# Designing an antibody against a TNase-like protein

The surface covered by this antibody Fv consists mostly of loops, with a small contribution from strands, and mixes aromatic, aliphatic and charged side chains. It belongs to a TNase-like domain-containing protein from Candidatus Roizmanbacteria, possibly just one domain of it. Nothing here has been made or tested; all structures and binding effects are predictions.

Target sequence: MGYLVFRLYGVNAPEVKESYFEEAKAFTQNLVLGKEISFEQETNYKVDKFGRELGYVFIDGVNLNIELVKNGLAKVVLYEKRAKIKYQDELLSAEKEAKQKRLGVWK

Starting antibody: VH: QVQLQQSGPGLVKPSQTLSLTCTVAGGSVLSRDYAWSWIRQPAGKGLEWIGRIDHSETTNYNPSLKSRVTISVDTSKNQFSLRLSSVTAEDTAVYYCARARVDEKRGSDRMDVWGKGTTVTVSS VL: AIRMTQSPSSLSASVGDRVTITCQASQDIYDFFNWYQQKPGKAPKLLIYVADILHTGVPSRFSGSGFGTDFTFTISSLQPEDIATYYCQQFFLGTVTFGQGTKLEIK

A model of the two together, with the target as the first chain:
Amino acid sequence: MGYLVFRLYGVNAPEVKESYFEEAKAFTQNLVLGKEISFEQETNYKVDKFGRELGYVFIDGVNLNIELVKNGLAKVVLYEKRAKIKYQDELLSAEKEAKQKRLGVWK
Amino acid sequence: QVQLQQSGPGLVKPSQTLSLTCTVAGGSVLSRDYAWSWIRQPAGKGLEWIGRIDHSETTNYNPSLKSRVTISVDTSKNQFSLRLSSVTAEDTAVYYCARARVDEKRGSDRMDVWGKGTTVTVSS
Amino acid sequence: AIRMTQSPSSLSASVGDRVTITCQASQDIYDFFNWYQQKPGKAPKLLIYVADILHTGVPSRFSGSGFGTDFTFTISSLQPEDIATYYCQQFFLGTVTFGQGTKLEIK
């Protein structure tokens, strides 16, 4: 994504100049091609420190946050003393699978 | 353990540029986990944030000082620096550098390591 | 600019007293808020971050609470070494503002 109008919550994706940034970008571009995109804001934590909305991007019903983690293109991030995030179990399961397969950031 | 070592002159003449440097020991100025901050405190008064710079060299400045402030990084020396132009007696203060922990999603901007401070006097 | 109004400006208390300091933001800052301690002649020291999380090594007698605009800092049982000036700090929308400080003295 070229814009940071909102943040993908619960994941830490590569930044520009980091390993796997271009892979994550290409993965996202291929996934969105010709498809509908929607955003679901996280109920427990609405914004980051810059006022950007925190949540989840869906591409034809597919959760991009989870797919990035599943493919080793992002890591799960959970914050100390915070309520369980909406898709926490799915994110952690996806990360476990990506680690087992040594994908992307887990090589 | 990370330590911040401050250097720079303690006396600056009015209208000149104040230049201070902070060296990061035990860590990297390029760490994505941190931003590098300057804070000042006039004698007997409160803390005033000057600004910060992060690993991408993105800066944020106090709006009241923004026109006179430049914060920069020298990666070869593992340092970050403050330049404050056109100083007056009102810029006399203790100047601190600090490391700010950055939580990528929410950012805590908590300053968990501080330099010992540099007393800067602006006087003829 | 987000203003932080800290109360009281100073207070005196006896060892063992419960001490409460408040801080009010000029707009909603959610929990993007920290507390610092500054002992005479020394640099500030982080005590509490994200409104209510104790920084590593900070004694449990210190606590914080609040969300939105109103924040509270408490020392449950004042100790002689707690002589200091206490500062609140916001970090919302890319800037940092400190409160004007509360000077705590021991009778």

Numbering runs sequentially along each chain rather than following an antibody scheme. Each design is built from, and compared with, the parent: the best design so far.

## Design 1: heavy p.Lys105Val

Problem: Classify the predicted effect of heavy p.Lys105Val, in CDR-H3, on affinity: enhancing, neutral or detrimental?

Solution: Enhancing. The starting antibody has no reliable placement on the target, whereas Val105 settles against target Tyr9, Val77 and Tyr79. A compact hydrophobic side chain probably suits this patch better than a long, charged one. This design becomes the parent.

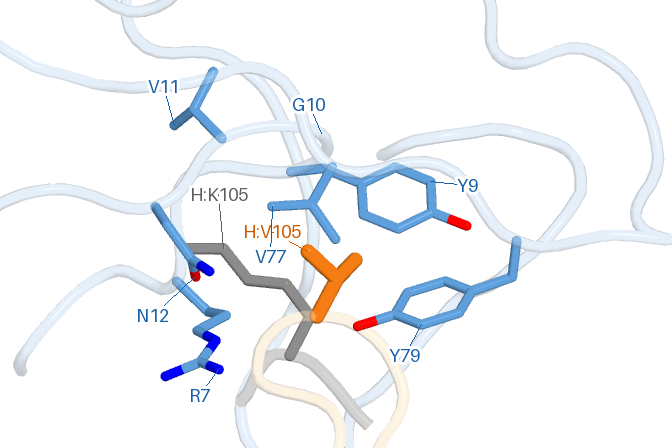
Heavy p.Lys105Val near target Tyr9, Val77 and Tyr79, with the old side chain gray, the new one orange and target residues blue. In every panel, a dashed line is a polar contact in that particular model; only those that persist from model to model count as bonds in the text.

## Design 2: heavy p.Asp103Met and p.Glu104Tyr, light p.Leu93Asp

Problem: Rate these mutations for predicted binding: do they help, hurt or do neither?

Solution: They hurt badly, leaving no dependable pose. In the parent's CDR-H3, Asp103 rests on target Tyr79, and Glu104 forms a salt bridge with target Arg7 while lying near target Glu15. Light Leu93, in CDR-L3, touches target Phe50 and shares a backbone hydrogen bond with target Lys49. Losing the salt bridge or the hydrophobic contact could matter, but the effects cannot be separated. The parent stays.

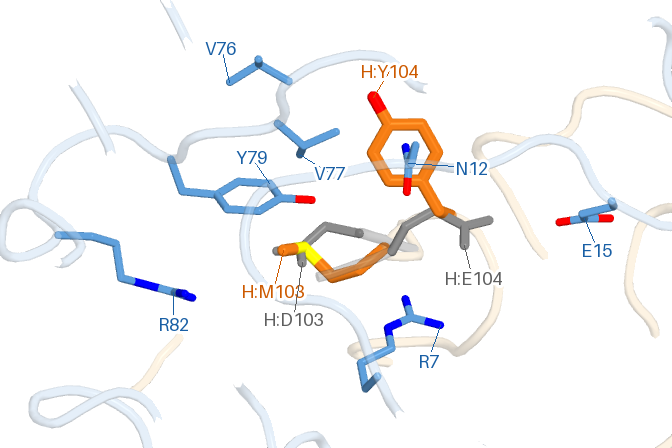
Heavy p.Glu104Tyr and p.Asp103Met, overlaid on the parent's pose, near target Arg7, Glu15 and Tyr79.

## Design 3: heavy p.Arg106Gly and p.Gly107Leu, light p.Ile53Leu

Problem: Is this design predicted to bind better or worse than the parent?

Solution: Better. In CDR-H3, Arg106 lies against target Tyr45 and Arg82, pairing two positive charges, while Gly107 only grazes target Lys49. After the change, Gly106 hydrogen-bonds backbone to backbone with Lys49, and Leu107 contacts target Tyr45 and Tyr79. Light residue 53, in CDR-L2, touches target Lys81 either way. Nearby, heavy Glu104 reaches target Val77, and heavy Val105 gains target Leu78 and a backbone hydrogen bond to target Arg7. Less repulsion and better packing plausibly both contribute. All three mutations carry forward.

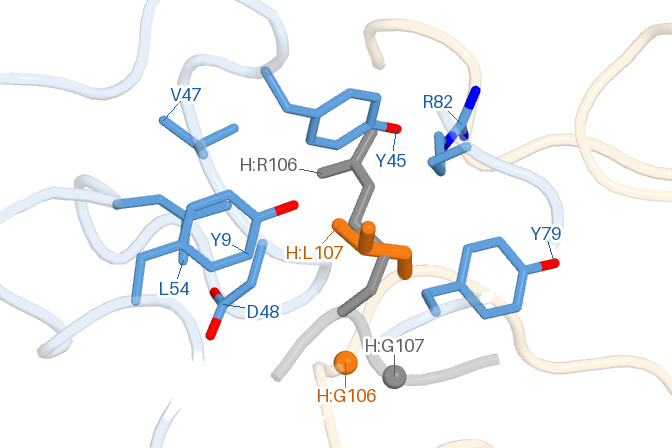
Heavy p.Arg106Gly and p.Gly107Leu near target Tyr45, Tyr79 and Arg82.

## Design 4: light p.Phe32Val

Problem: Is light p.Phe32Val, in CDR-L1, bad news for predicted binding?

Solution: Yes, it is bad news. Phe32 spreads across target Val47, Asp48 and Lys49, while Val32 makes no lasting contact. Light Tyr30 and Phe92 also lose Val47 and Lys49, respectively, and new contacts elsewhere do not compensate. Valine seems too short to cover this loop, and the parent is kept.

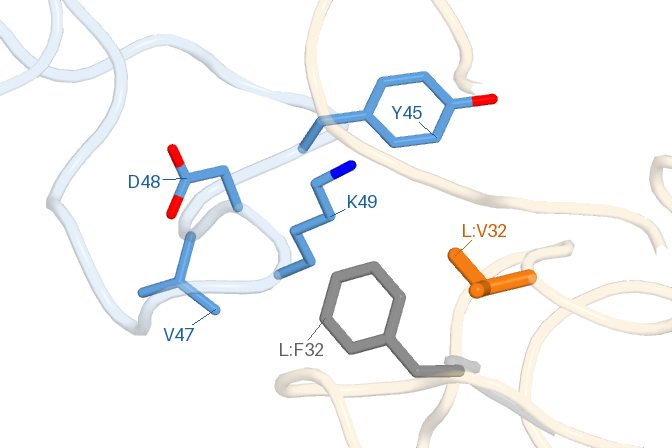
Light p.Phe32Val beside target Tyr45, Val47, Asp48 and Lys49.

## Design 5: light p.Tyr49Ser

Problem: Classify the framework mutation light p.Tyr49Ser: enhancing, neutral or detrimental to predicted affinity?

Solution: Strongly detrimental. Tyr49 only brushes target Tyr79 and Lys81, so losing that contact hardly explains the drop. Although light Asp31 and Val50 gain contacts with Lys81, heavy residues 105 to 107 lose their links to target Leu78, Lys49 and Tyr45. The tyrosine may help position CDR-H3, and it is retained.

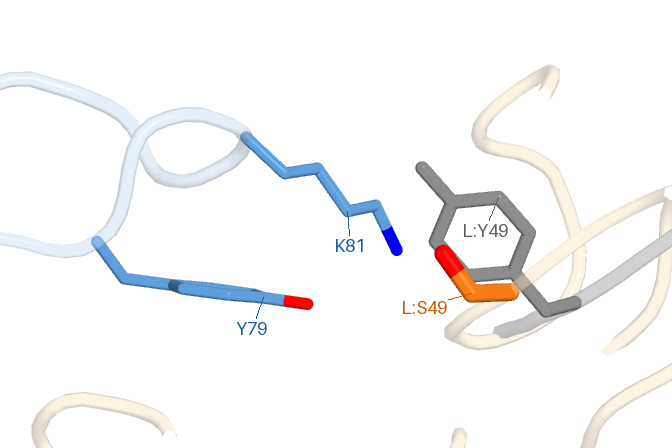
Light p.Tyr49Ser near target Tyr79 and Lys81.

## Design 6: heavy p.Leu107Tyr, light p.Phe32Gln and p.Leu93Tyr

Problem: Rate this combination for predicted binding: helps, hurts or neutral?

Solution: It hurts severely, and no trustworthy pose emerges. The mutations alter heavy Leu107 against target Tyr45 and Tyr79, light Phe32 over target residues 47 to 49, and light Leu93 against target Phe50. The tyrosines may be too bulky, or glutamine a poor substitute for a flat ring; none is tested alone. The parent stands.

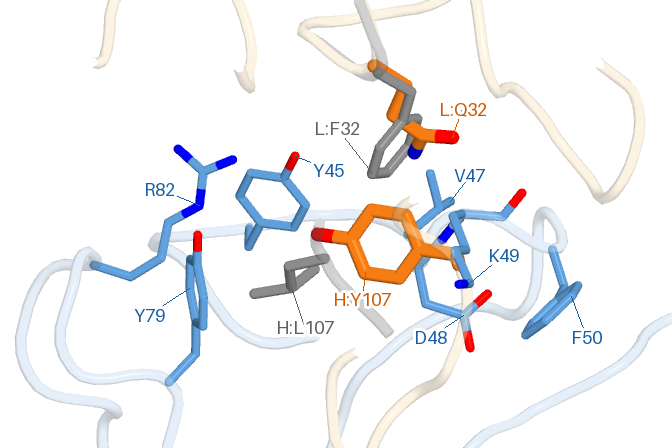
Heavy p.Leu107Tyr and light p.Phe32Gln, overlaid on the parent's pose, near target Tyr45, Val47, Lys49 and Tyr79.

## Design 7: heavy p.Arg52Leu and p.Asp103Leu, light p.Leu53Tyr

Problem: Do these mutations leave predicted binding better or worse than the parent's?

Solution: Much worse, with no reliable placement. Replacing heavy Arg52, in CDR-H2, removes a positive charge near target Lys49, which might seem useful. However, heavy Asp103 against target Tyr79 and light Leu53 against target Lys81 change too. Designs 2 and 7 both make position 103 hydrophobic, which raises suspicion without proving the cause. None of these mutations is kept.

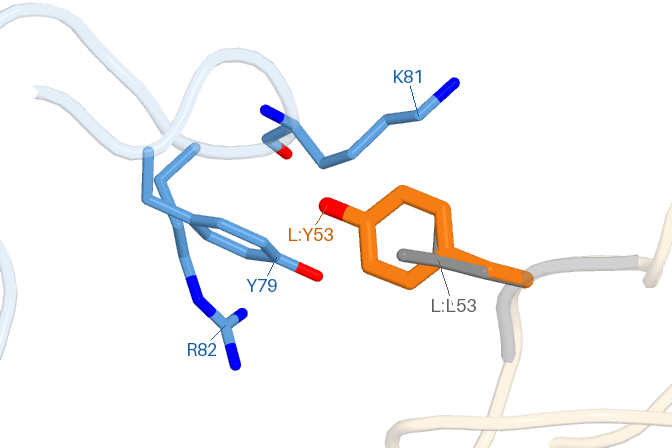
Light p.Leu53Tyr, overlaid on the parent's pose, near target Tyr79, Lys81 and Arg82.

## Design 8: heavy p.Gly106Ser

Problem: Does heavy p.Gly106Ser spell trouble for predicted binding?

Solution: Yes. Glycine's backbone hydrogen bond with target Lys49 disappears, and serine finds no stable contact. Heavy Glu104 and Val105 lose their backbone bonds to target Arg7, although Glu104 forms a salt bridge with it instead, close to the like-charged target Glu15. Serine appears to shift the loop without offering enough in return, so Gly106 stays.

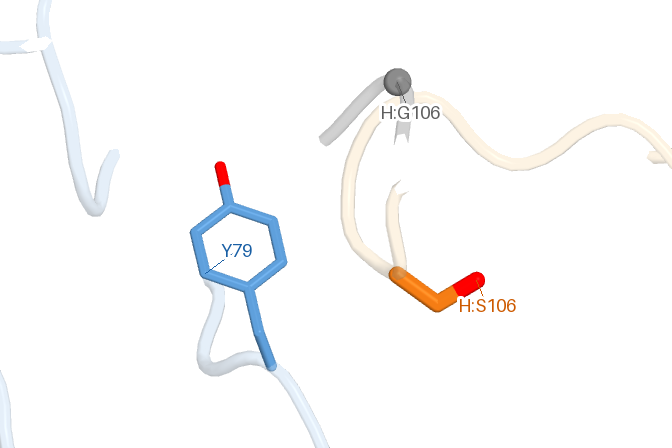
Heavy p.Gly106Ser near target Tyr79, with the parent overlaid on the new pose.

## Design 9: heavy p.Val105Ala, p.Gly106Asp and p.Ser108Gln

Problem: Classify the combined effect of these CDR-H3 mutations on predicted affinity: enhancing, neutral or detrimental?

Solution: Neutral. Ala105 keeps only target Tyr79 from valine's contacts, and heavy Leu107 loses target Tyr45. Asp106 preserves the backbone bond with target Lys49 and adds salt bridges to target Arg7 and Arg52, though it lies near target Asp48. Gln108 touches Tyr79, as serine does, and adds a backbone bond to Lys49. Polar gains may offset lost packing, and position 106 can evidently accept a side chain in this setting. The parent is unchanged.

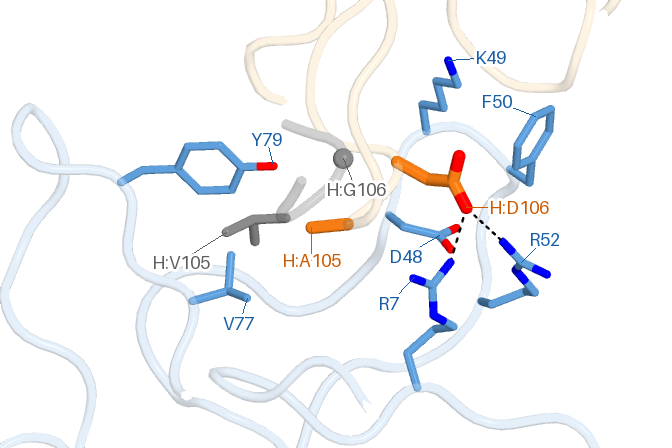
Heavy p.Gly106Asp and p.Val105Ala near target Arg7, Lys49, Arg52 and Tyr79.

## Design 10: heavy p.Ser108Pro, light p.Asp31Leu and p.Val50Leu

Problem: Rate these mutations: are they predicted to help binding, hurt it or do neither?

Solution: They hurt greatly, and the pose becomes uncertain. In the parent, heavy Ser108 touches target Tyr79, light Asp31 in CDR-L1 pairs with target Arg82, and light Val50 in CDR-L2 skims both. Leucine cannot replace that salt bridge, and proline may distort CDR-H3, but the blame cannot be divided. The parent remains.

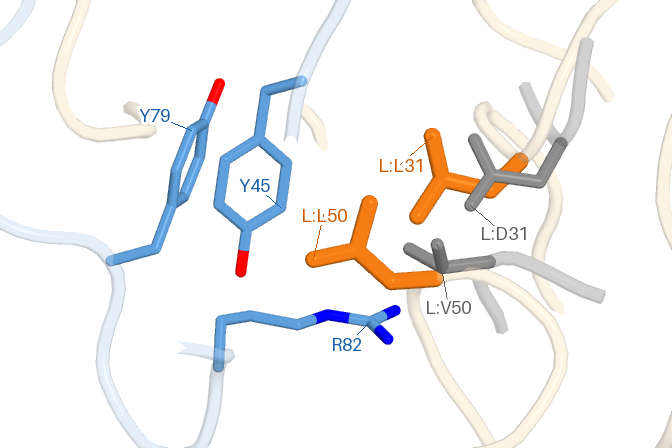
Light p.Val50Leu and p.Asp31Leu near target Tyr45, Tyr79 and Arg82.

## Design 11: heavy p.Leu107Gly

Problem: Does heavy p.Leu107Gly leave the antibody binding better or worse in the prediction?

Solution: Worse. Leucine fits against target Tyr45 and Tyr79, whereas glycine only grazes target Lys49 and Tyr79. The backbone bonds from heavy Val105 to target Arg7 and from heavy Gly106 to Lys49 also vanish. This reversal isolates one mutation from design 3 and suggests that leucine steadies the surrounding loop. Leu107 is kept.

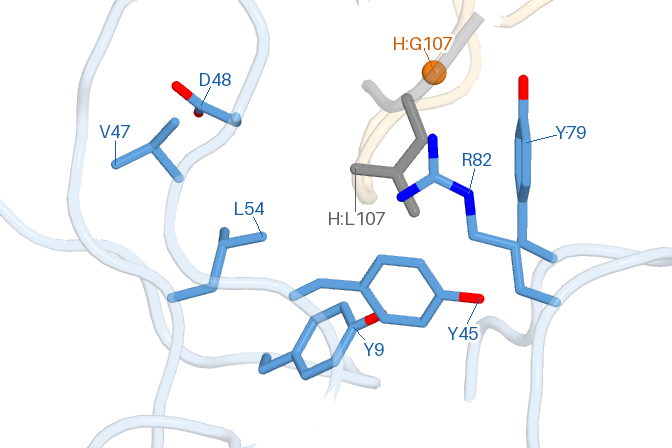
Heavy p.Leu107Gly near target Tyr45, Val47 and Tyr79.

## Design 12: light p.Phe91Asp

Problem: Is light p.Phe91Asp, in CDR-L3, bad news for predicted binding?

Solution: Yes, very bad news. Phe91 lies against target Lys49, but Asp91 scarcely reaches it and forms no salt bridge. Despite gains elsewhere, heavy residues 105, 107 and 108 each lose packing. The ring probably supports both the lysine's hydrocarbon stem and CDR-H3, which an opposite charge cannot replace. The parent keeps Phe91.

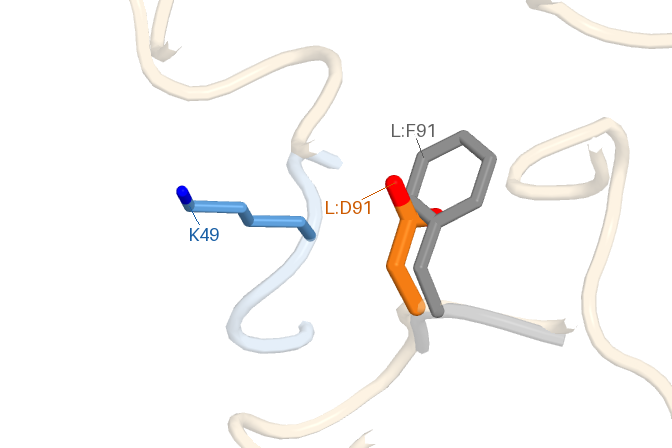
Light p.Phe91Asp beside target Lys49.

## Design 13: heavy p.Gly106Ser, light p.Tyr30Phe and p.Phe92Tyr

Problem: Classify this combination's predicted effect on affinity: enhancing, neutral or detrimental?

Solution: Detrimental. The aromatic swaps preserve their contacts: light residue 30 in CDR-L1 with target Val47, and light residue 92 in CDR-L3 with target Lys49 and Gly51. Ser106 touches Lys49 but lacks the backbone bond, and heavy Glu104 loses its backbone bond to target Arg7. The resemblance to design 8 makes serine the likeliest cause. The parent stays.

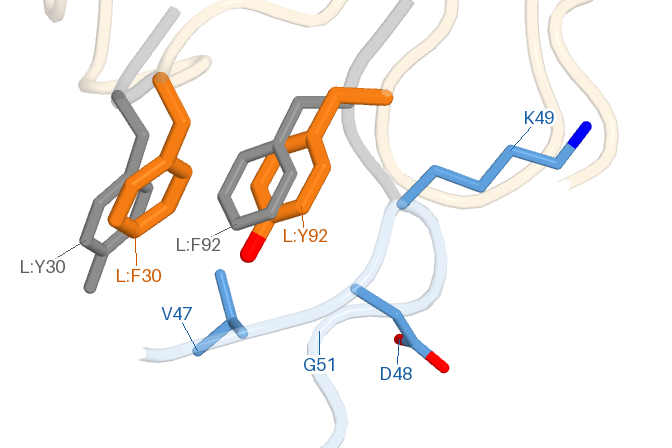
Light p.Phe92Tyr and p.Tyr30Phe near target Val47, Lys49 and Gly51.

## Design 14: heavy p.Ser108Glu

Problem: Rate heavy p.Ser108Glu for predicted binding: helps, hurts or neutral?

Solution: It helps. Serine simply rests on target Tyr79. Glutamate keeps that contact and adds a hydrogen bond to Tyr79, a backbone bond to target Lys49 and a salt bridge with target Lys81. Its length and negative charge appear well matched to this basic edge of the site. This design becomes the parent.

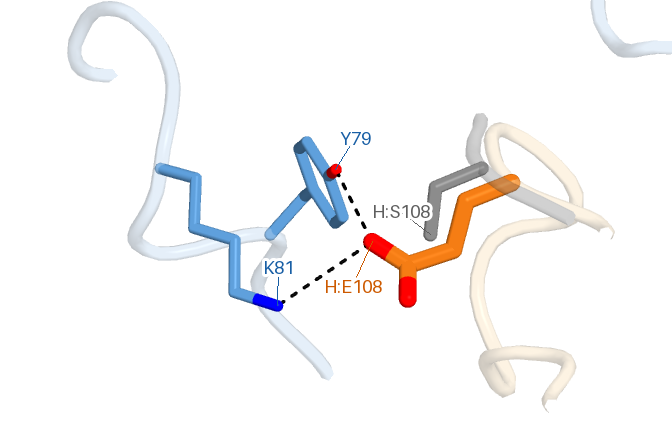
Heavy p.Ser108Glu beside target Tyr79 and Lys81.

## Design 15: heavy p.Ala35Asp, light p.Phe33Leu and p.Phe92Tyr

Problem: Is this design expected to bind better or worse than the parent?

Solution: Better. Neither heavy residue 35 in CDR-H1 nor light residue 33 in CDR-L1 holds a target contact, before or after. Light Tyr92 keeps target Lys49 and Gly51 but gives up target Val47. Heavy Arg52 no longer sits near Lys49, which may ease repulsion, but the contacts do not clearly explain the gain. All three mutations carry forward.

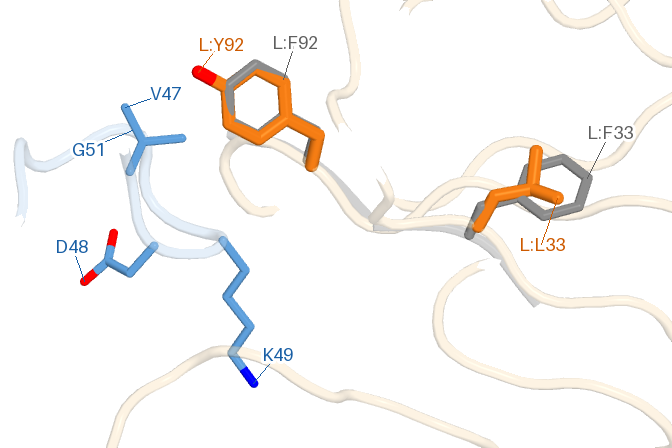
Light p.Phe92Tyr and p.Phe33Leu with target Val47, Lys49 and Gly51.

## Design 16: heavy p.Leu107Glu

Problem: Does heavy p.Leu107Glu spell trouble for predicted binding?

Solution: Yes, serious trouble. Leucine contacts target Tyr45, Asp48 and Tyr79. Glutamate gains a salt bridge with target Arg7 and a hydrogen bond to the target Lys49 backbone, but leaves both tyrosines and puts its charge beside Asp48. Heavy Val105 also loses target Tyr9, and heavy Glu108 its salt bridge with target Lys81. Hydrophobic packing seems worth more here than the new polar bonds. The parent is retained.

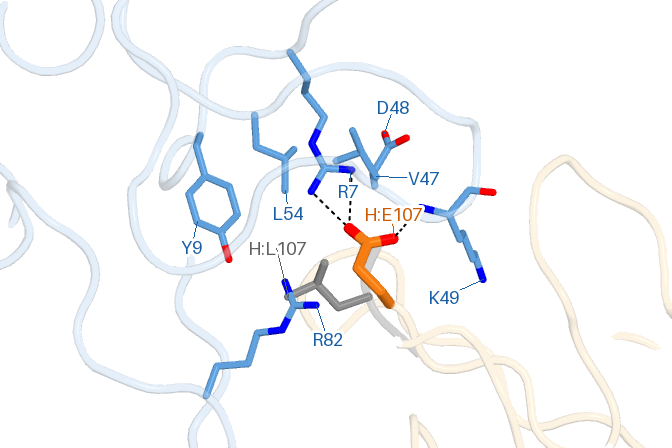
Heavy p.Leu107Glu near target Arg7, Asp48, Lys49 and Arg82.

## What this target wants from a binder

Design 15 is the best overall, with far better predicted binding than the starting antibody and an interface modelled with moderate confidence.

Final antibody: VH: QVQLQQSGPGLVKPSQTLSLTCTVAGGSVLSRDYDWSWIRQPAGKGLEWIGRIDHSETTNYNPSLKSRVTISVDTSKNQFSLRLSSVTAEDTAVYYCARARVDEVGLEDRMDVWGKGTTVTVSS VL: AIRMTQSPSSLSASVGDRVTITCQASQDIYDFLNWYQQKPGKAPKLLIYVADLLHTGVPSRFSGSGFGTDFTFTISSLQPEDIATYYCQQFYLGTVTFGQGTKLEIK

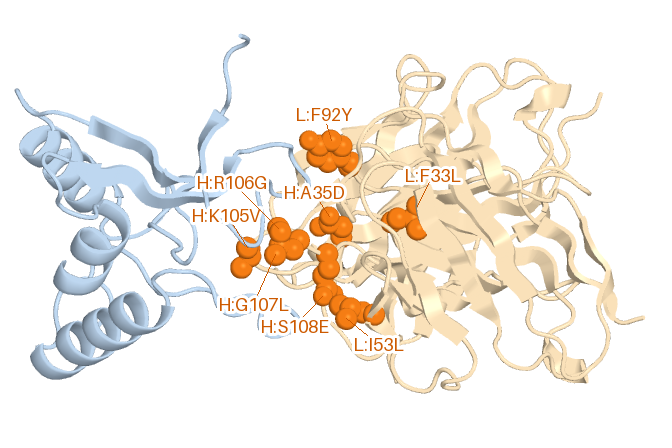
The final complex, with the target pale blue, the antibody pale orange and side chains that differ from the start as orange spheres.

The predictions favor a CDR-H3 with hydrophobic side chains flanked by acidic ones. Heavy Val105 covers target Tyr9, Val77, Leu78 and Tyr79, and heavy Leu107 fits against target Tyr45 and Tyr79. Between them, Gly106 bonds to the target Lys49 backbone. Heavy Glu104 hydrogen-bonds to target Arg7 and Asn12, while heavy Glu108 and Asp109 pair with target Lys81 and Lys49, respectively.

On the light chain, the predictions favor aromatic rings at 32, 91 and 92 around the target loop bearing Lys49, and tyrosine at framework position 49. Light Asp31 and Asp52 supply acidic partners for target Arg82, although neither is tested alone.

The choices to avoid, as modelled, are lysine at heavy 105, serine at heavy 106, glycine or glutamate at heavy 107, and small replacements for the rings at light 32, 49 and 91. Added negative charge is favored where it preserves packing, as at heavy 108, and disfavored where it displaces packing, as at heavy 107 and light 91.